Biochemist: The target is a GntR family transcriptional regulator from Kitasatospora aureofaciens, and the site spans helices and adjoining loops.

The target's sequence is MIGFVLDGRSRVATYMQLVLQVKQALRVGLAQPGDQLPKVREVARALAINPNTVLKAYRELEHEGLAEGRPGVGTFLVGTLAGPSLQHQAELRAELVAWLDRARVAGLSRDDLSALIDTTVRAAFDAPTAVAARTTGGET

Our starting 63-residue minibinder is LNVELLDEDLSESQLRIIFFFQLSFAAQQDPEYAAILADPDERARSFDEFLRRYRELRRRRAQ

Modelled complex:
Amino acid sequence: MIGFVLDGRSRVATYMQLVLQVKQALRVGLAQPGDQLPKVREVARALAINPNTVLKAYRELEHEGLAEGRPGVGTFLVGTLAGPSLQHQAELRAELVAWLDRARVAGLSRDDLSALIDTTVRAAFDAPTAVAARTTGGET
Amino acid sequence: LNVELLDEDLSESQLRIIFFFQLSFAAQQDPEYAAILADPDERARSFDEFLRRYRELRRRRAQ
């Protein structure tokens, strides 16, 4: 689970952590459109959290167009986060795993790998060739 | 990871989502779980064990 799980240092509200985790499950293929989310009560029990927190997360997923409530039935995943090519994502994941293995054999530490990946991602998003696709303008 | 609190008939996909939530929360507090979360093979192995325990619990409650 790469680049999406925040540790306890993050002050991300619990409901948003659940939202981000569902989004990550969709990105990595652990969940897909058509899947039914577990009932609010089951998640709340499994995590020992307030059911209203789970409900808030499910409402947020609906607001973002990633889920749809069906009264009397449940809440279903219906959207994707990007043009979903599961084959391309699986290929990219396999390449990343192979790359990580080579890096570990070469002696890079976990911190080295995290820094290298983060720097590489930032360079790709700030590259001049992506001018039309700029999202933030680098103001933060 | 705890299956004892699950009391409903859940599909494998629903169980996968609950498992992922539990693992993600545990990973925030425990480096051992963070390592499992980050490794697809370990994550898959951990889910298989979670699923086996859930199915055993269901069998016992159905008797």

How do they meet?

Structural biologist: All structures and outcomes here are computed, with nothing measured. The binder's first helix lies against a largely nonpolar target patch including Leu18, Val22, Pro38 and Leu47, while its N-terminal loop meets target Glu42 and Arg45. This design is our first baseline.

Biochemist: With I17W/F21W, is the complex more or less stable?

Structural biologist: Much less stable, by prediction, with no reliable pose. Binder Ile17 normally rests on target Leu37 and Pro38, and binder Phe21 on Leu18, Gln21, Val22, Val43 and Leu47. Two tryptophans may overcrowd that patch.

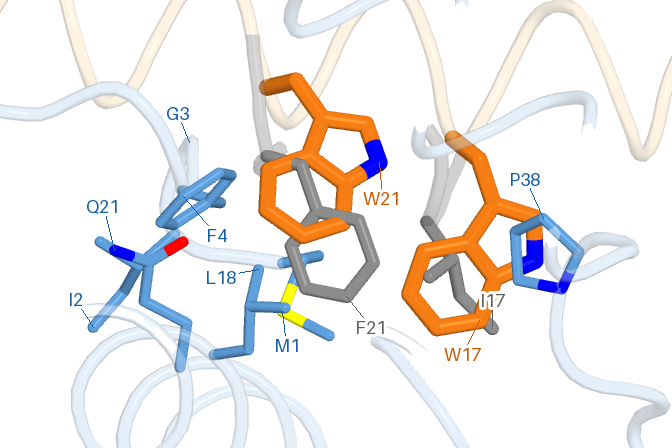
I17W/F21W, old side chains gray and new orange, with target Leu18, Gln21 and Pro38 in blue. These views use one predicted model apiece and draw its polar contacts as dashes; the text follows the consensus of the predictions, so the two can differ.

Biochemist: After L6R/Q28R, how well does it bind?

Structural biologist: Probably far less well; the model cannot place it convincingly. Binder Leu6 only grazes the target, while binder Gln28 hydrogen-bonds to target Gln17. Either arginine could be responsible.

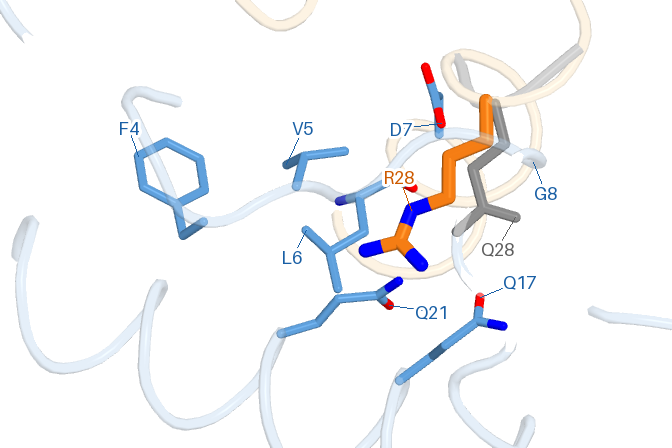
Q28R on the baseline pose, with target Gln17 and Gln21.

Biochemist: Say we engineer in L6Y/F25V/R43T. Gain, loss or no real change?

Structural biologist: A large predicted loss, with no dependable pose. Binder Leu6 and Arg43 are marginal contacts, but its Phe25 covers target Thr14 and Leu18. Valine may fall short there, though the changes are confounded.

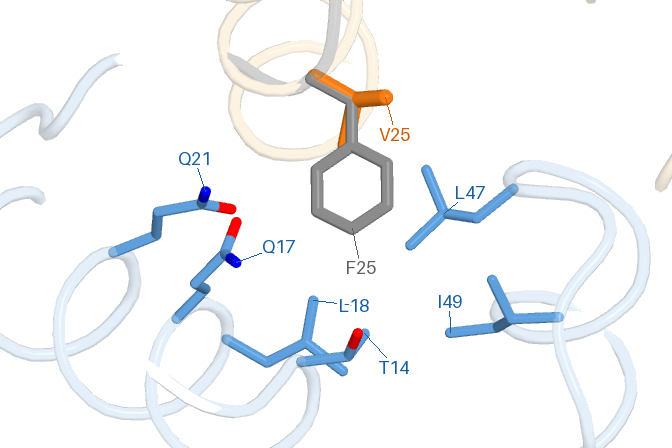
F25V on the baseline pose, with target Thr14 and Leu18.

Biochemist: Would S13K strengthen binding?

Structural biologist: No, it is expected to weaken it. In the first helix, lysine turns serine's contact with target Asp35 into a salt bridge, and the binder's loop gains contacts. But binder Gln14 loses its hydrogen bond to target Leu37's backbone, and packing on target Leu30 and Leu47 diminishes. The bridge seemingly costs more than it earns.

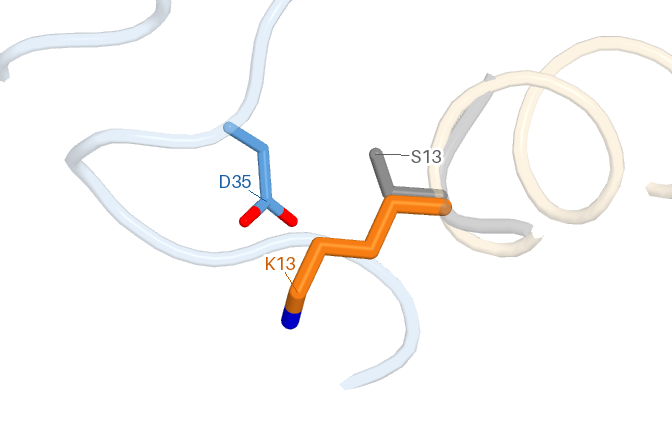
S13K with target Asp35, the old binder overlaid on the new pose.

Biochemist: How would you characterise L5A?

Structural biologist: Improved binding, as modelled, so it becomes the baseline. Like leucine, this loop alanine lies against target Arg45 and hydrogen-bonds to it through the backbone. The extra bulk appears unnecessary, though the contacts don't explain the gain.

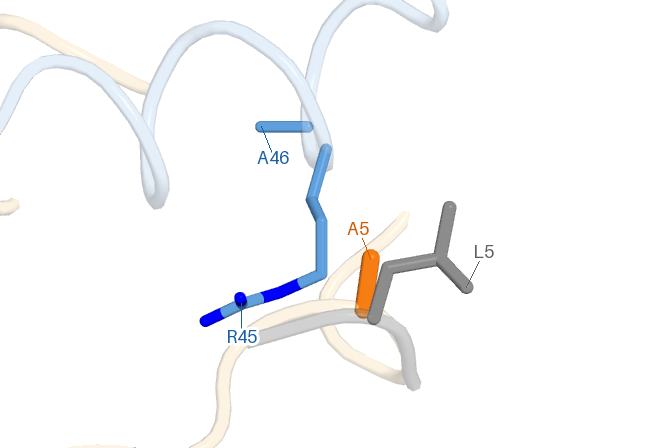
L5A with target Arg45 and Ala46.

Biochemist: Is F25R positive, negative or null for affinity?

Structural biologist: Most likely strongly negative, and no credible pose emerges. Binder Phe25 touches target Thr14, Gln17, Leu18, Gln21 and Leu47 in the baseline. Burying a charge beside those leucines is plausibly costly.

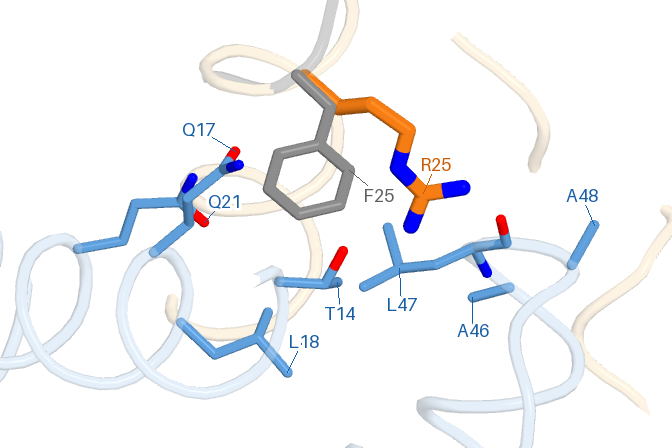
F25R on the baseline pose, with target Leu18, Gln21 and Leu47.

Biochemist: Does F20V/F25Q make the complex more or less stable?

Structural biologist: More stable, the model says, and we keep both changes. Binder Val20 trades the ring's contacts with target Gln21, Gln24, Ala25 and Leu30 for Phe4. Binder Gln25 narrows its packing to target Leu47 and hydrogen-bonds to that residue's backbone, while binder Arg43 settles against target Leu30. A neutral amide may suit this spot, but neither change is isolated.

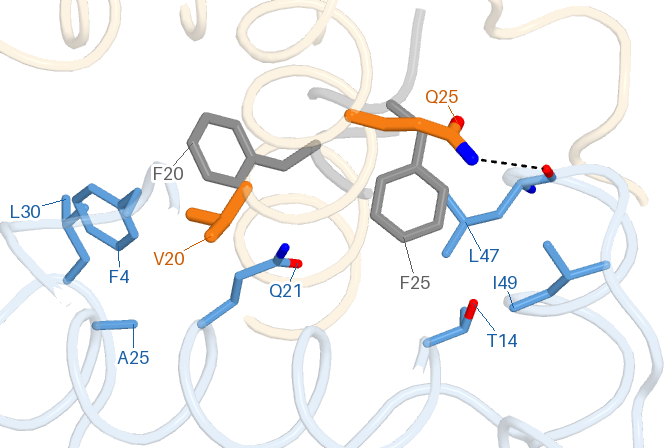
F20V/F25Q with target Phe4, Leu30 and Leu47.

Biochemist: How well does the I17M/S24N/S46A mutant bind?

Structural biologist: Probably better, making it the new baseline. Binder Met17 keeps isoleucine's contacts with target Leu37 and Pro38 and also reaches Val22, so a flexible nonpolar chain may fill the patch better. Binder Asn24 meets target Gln21 as serine does, and binder Ala46 has no lasting contact. Binder Asp7 gains a salt bridge to target Arg45 and loses its backbone hydrogen bond to Glu42. The credit can't be divided.

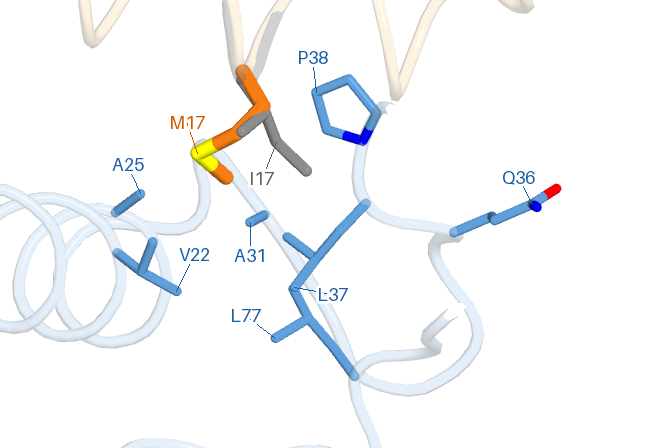
I17M with target Val22, Leu37 and Pro38.

Biochemist: And R16M/F21L: gain, loss or neither?

Structural biologist: A computed loss. Binder Met16 touches target Leu30, as arginine does. Binder Leu21 keeps target Gln21 and Leu47 but gives up the ring's contacts with Leu18, Val22 and Val43. Lost packing alone needn't be the cause, since the arginine goes too.

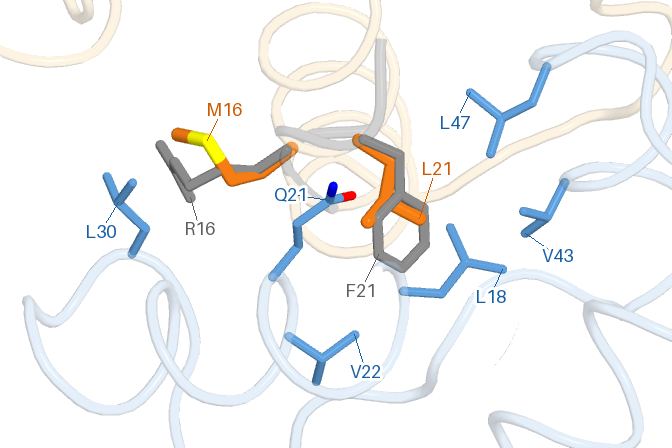
R16M/F21L with target Leu18, Val22, Leu30 and Val43.

Biochemist: If the binder carries S13A, does binding get stronger?

Structural biologist: No, predicted binding stays about the same, so serine remains. Alanine also sits against target Asp35, suggesting the hydroxyl is dispensable.

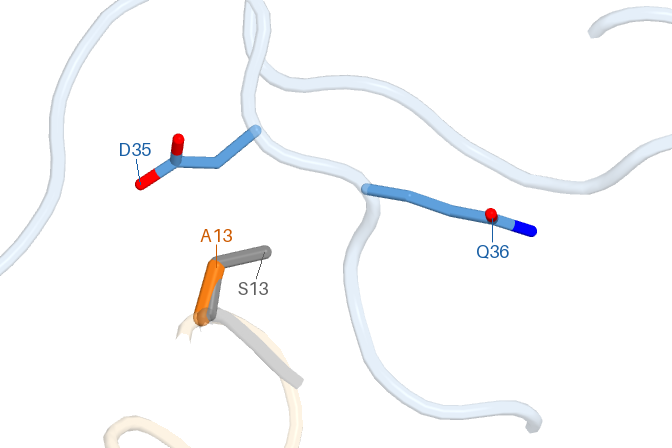
S13A with target Asp35 and Gln36.

Biochemist: Characterise the outcome of F21L/F50Y/R59A.

Structural biologist: Essentially unchanged binding in the model, so the baseline stands. Binder Leu21 sheds the same contacts as before, binder Gln22 adds packing on target Ala46, and the two third-helix changes make no steady contact. Either something compensates for leucine, or R16M matters in the earlier pair.

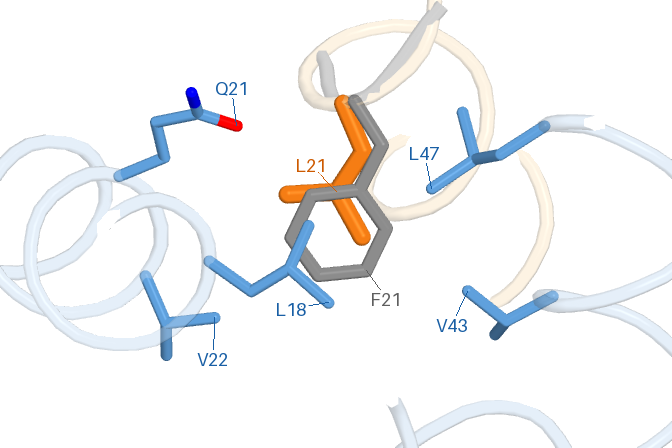
F21L with target Leu18, Val22 and Val43.

Biochemist: How do you rate P40I for affinity?

Structural biologist: Very negative, most likely; the model finds no trustworthy pose. Binder Pro40 has no regular target contact, so the interface offers no explanation. Proline may help shape the binder's third helix.

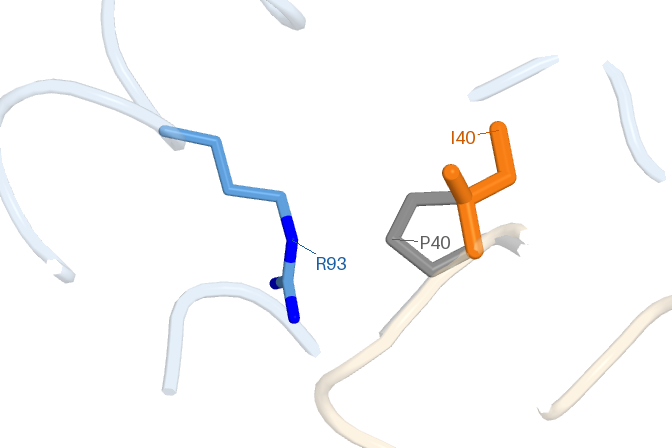
P40I on the baseline pose, with target Arg93.

Biochemist: With A5I/Q22M/Q25F, does stability rise or fall?

Structural biologist: The complex is predicted to be less stable. Binder Ile5 adds target Ala46 to its Arg45 contact. Binder Met22 and Phe25 still touch target Leu47, but the glutamines' hydrogen bonds to the backbone of target Ala46 and Leu47 vanish. Nonpolar replacements may leave those backbone groups unsatisfied.

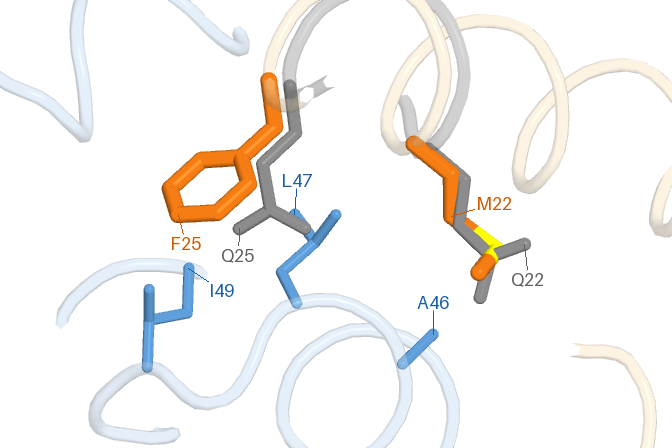
Q22M/Q25F with target Ala46 and Leu47.

Biochemist: After A38E, how well does it bind?

Structural biologist: Probably about as well, so we don't adopt it. Alanine, in the binder's second helix, makes no steady contact, and glutamate merely brushes target Met1.

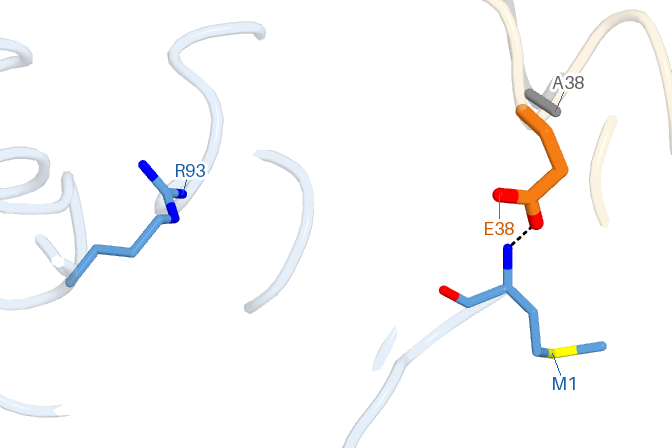
A38E with target Met1 and Arg93.

Biochemist: Say we introduce V20Y/A35R. Gain, loss or neither?

Structural biologist: No real change is predicted, and the baseline holds. Binder Val20 now only skims target Gln21 and Leu30; tyrosine packs against both and Ala25, which binder Met17 also reaches. Binder position 35 has no stable contact either way. More packing need not help.

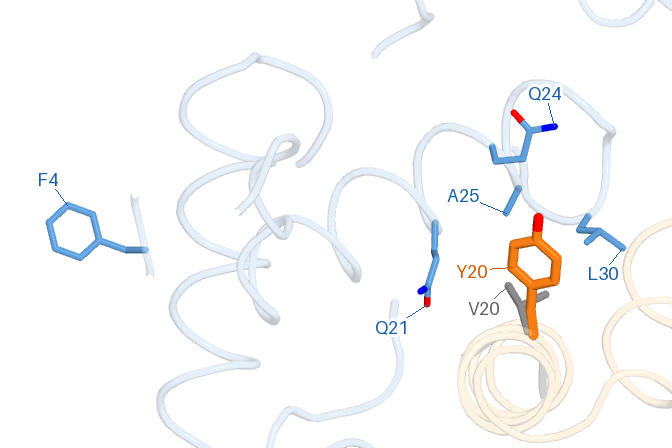
V20Y with target Gln21, Ala25 and Leu30.

Biochemist: Would A5W/R16K tighten binding?

Structural biologist: No, the model has it weakening. Binder Trp5 keeps the contact with target Arg45, adds a backbone hydrogen bond to it and touches Ala46. Binder Lys16 still meets target Leu30. The contacts don't account for the drop, though enlarging Ala5 and replacing Arg16 each recur in poorer mutants.

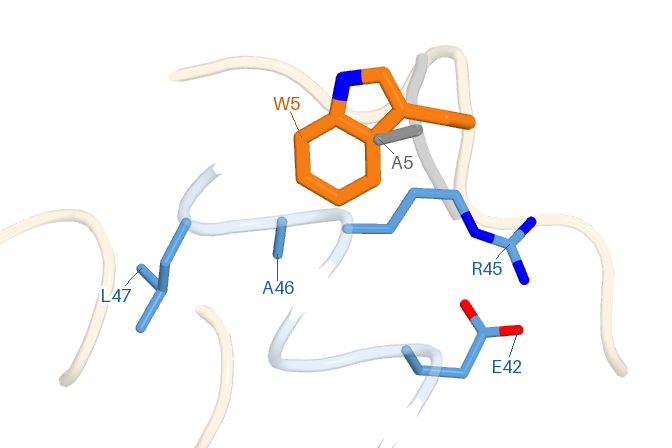
A5W with target Arg45 and Ala46.

Biochemist: What is the outcome of A5N/S13L/P40Y?

Structural biologist: Severely impaired binding is predicted, with no convincing pose. The changes affect the binder's contacts with target Arg45 and Asp35, but losing binder Pro40 might suffice, judging by P40I.

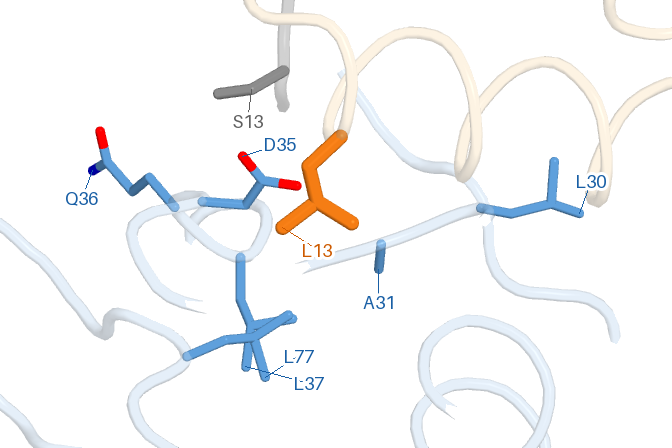
S13L with target Asp35, Gln36 and Leu37.

Biochemist: Which design comes out best overall?

Structural biologist: The one carrying L5A/I17M/F20V/S24N/F25Q/S46A, with a confidently modelled interface and a predicted result far better than the start.

Its sequence is LNVEALDEDLSESQLRMIFVFQLNQAAQQDPEYAAILADPDERARAFDEFLRRYRELRRRRAQ

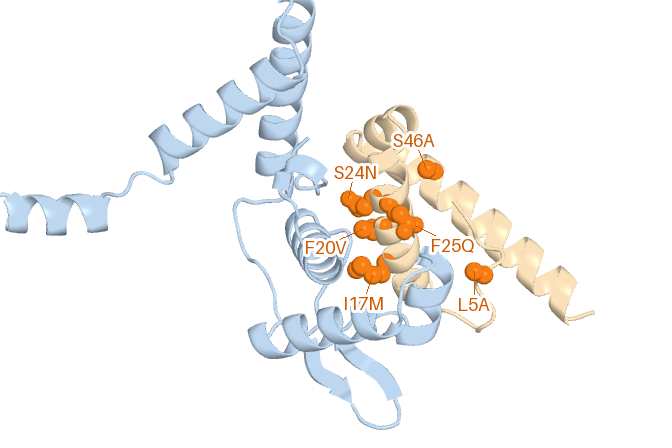
The final complex, target pale blue and binder pale orange, with side chains differing from the start as orange spheres.

Biochemist: So what does this target want from a binder?

Structural biologist: The predictions favor a nonpolar center on the first helix: binder Met17, Ile18 and Phe21 against target Leu18, Val22, Leu37, Pro38, Val43 and Leu47, though leucine at binder position 21 can be tolerated. Around it they favor neutral hydrogen-bonding side chains, with binder Gln14, Gln22 and Gln25 engaging the target's backbone and binder Gln28 meeting target Gln17.

On the binder, keep positions 5 and 13 small, Asp7 by target Arg45, Arg16 by target Leu30, and Pro40 in place. Avoid lysine at 13, arginine at 25 and paired tryptophans at 17 and 21. Several preferences rest on combined changes and remain tentative, and extra contacts alone are no guarantee of better predicted binding.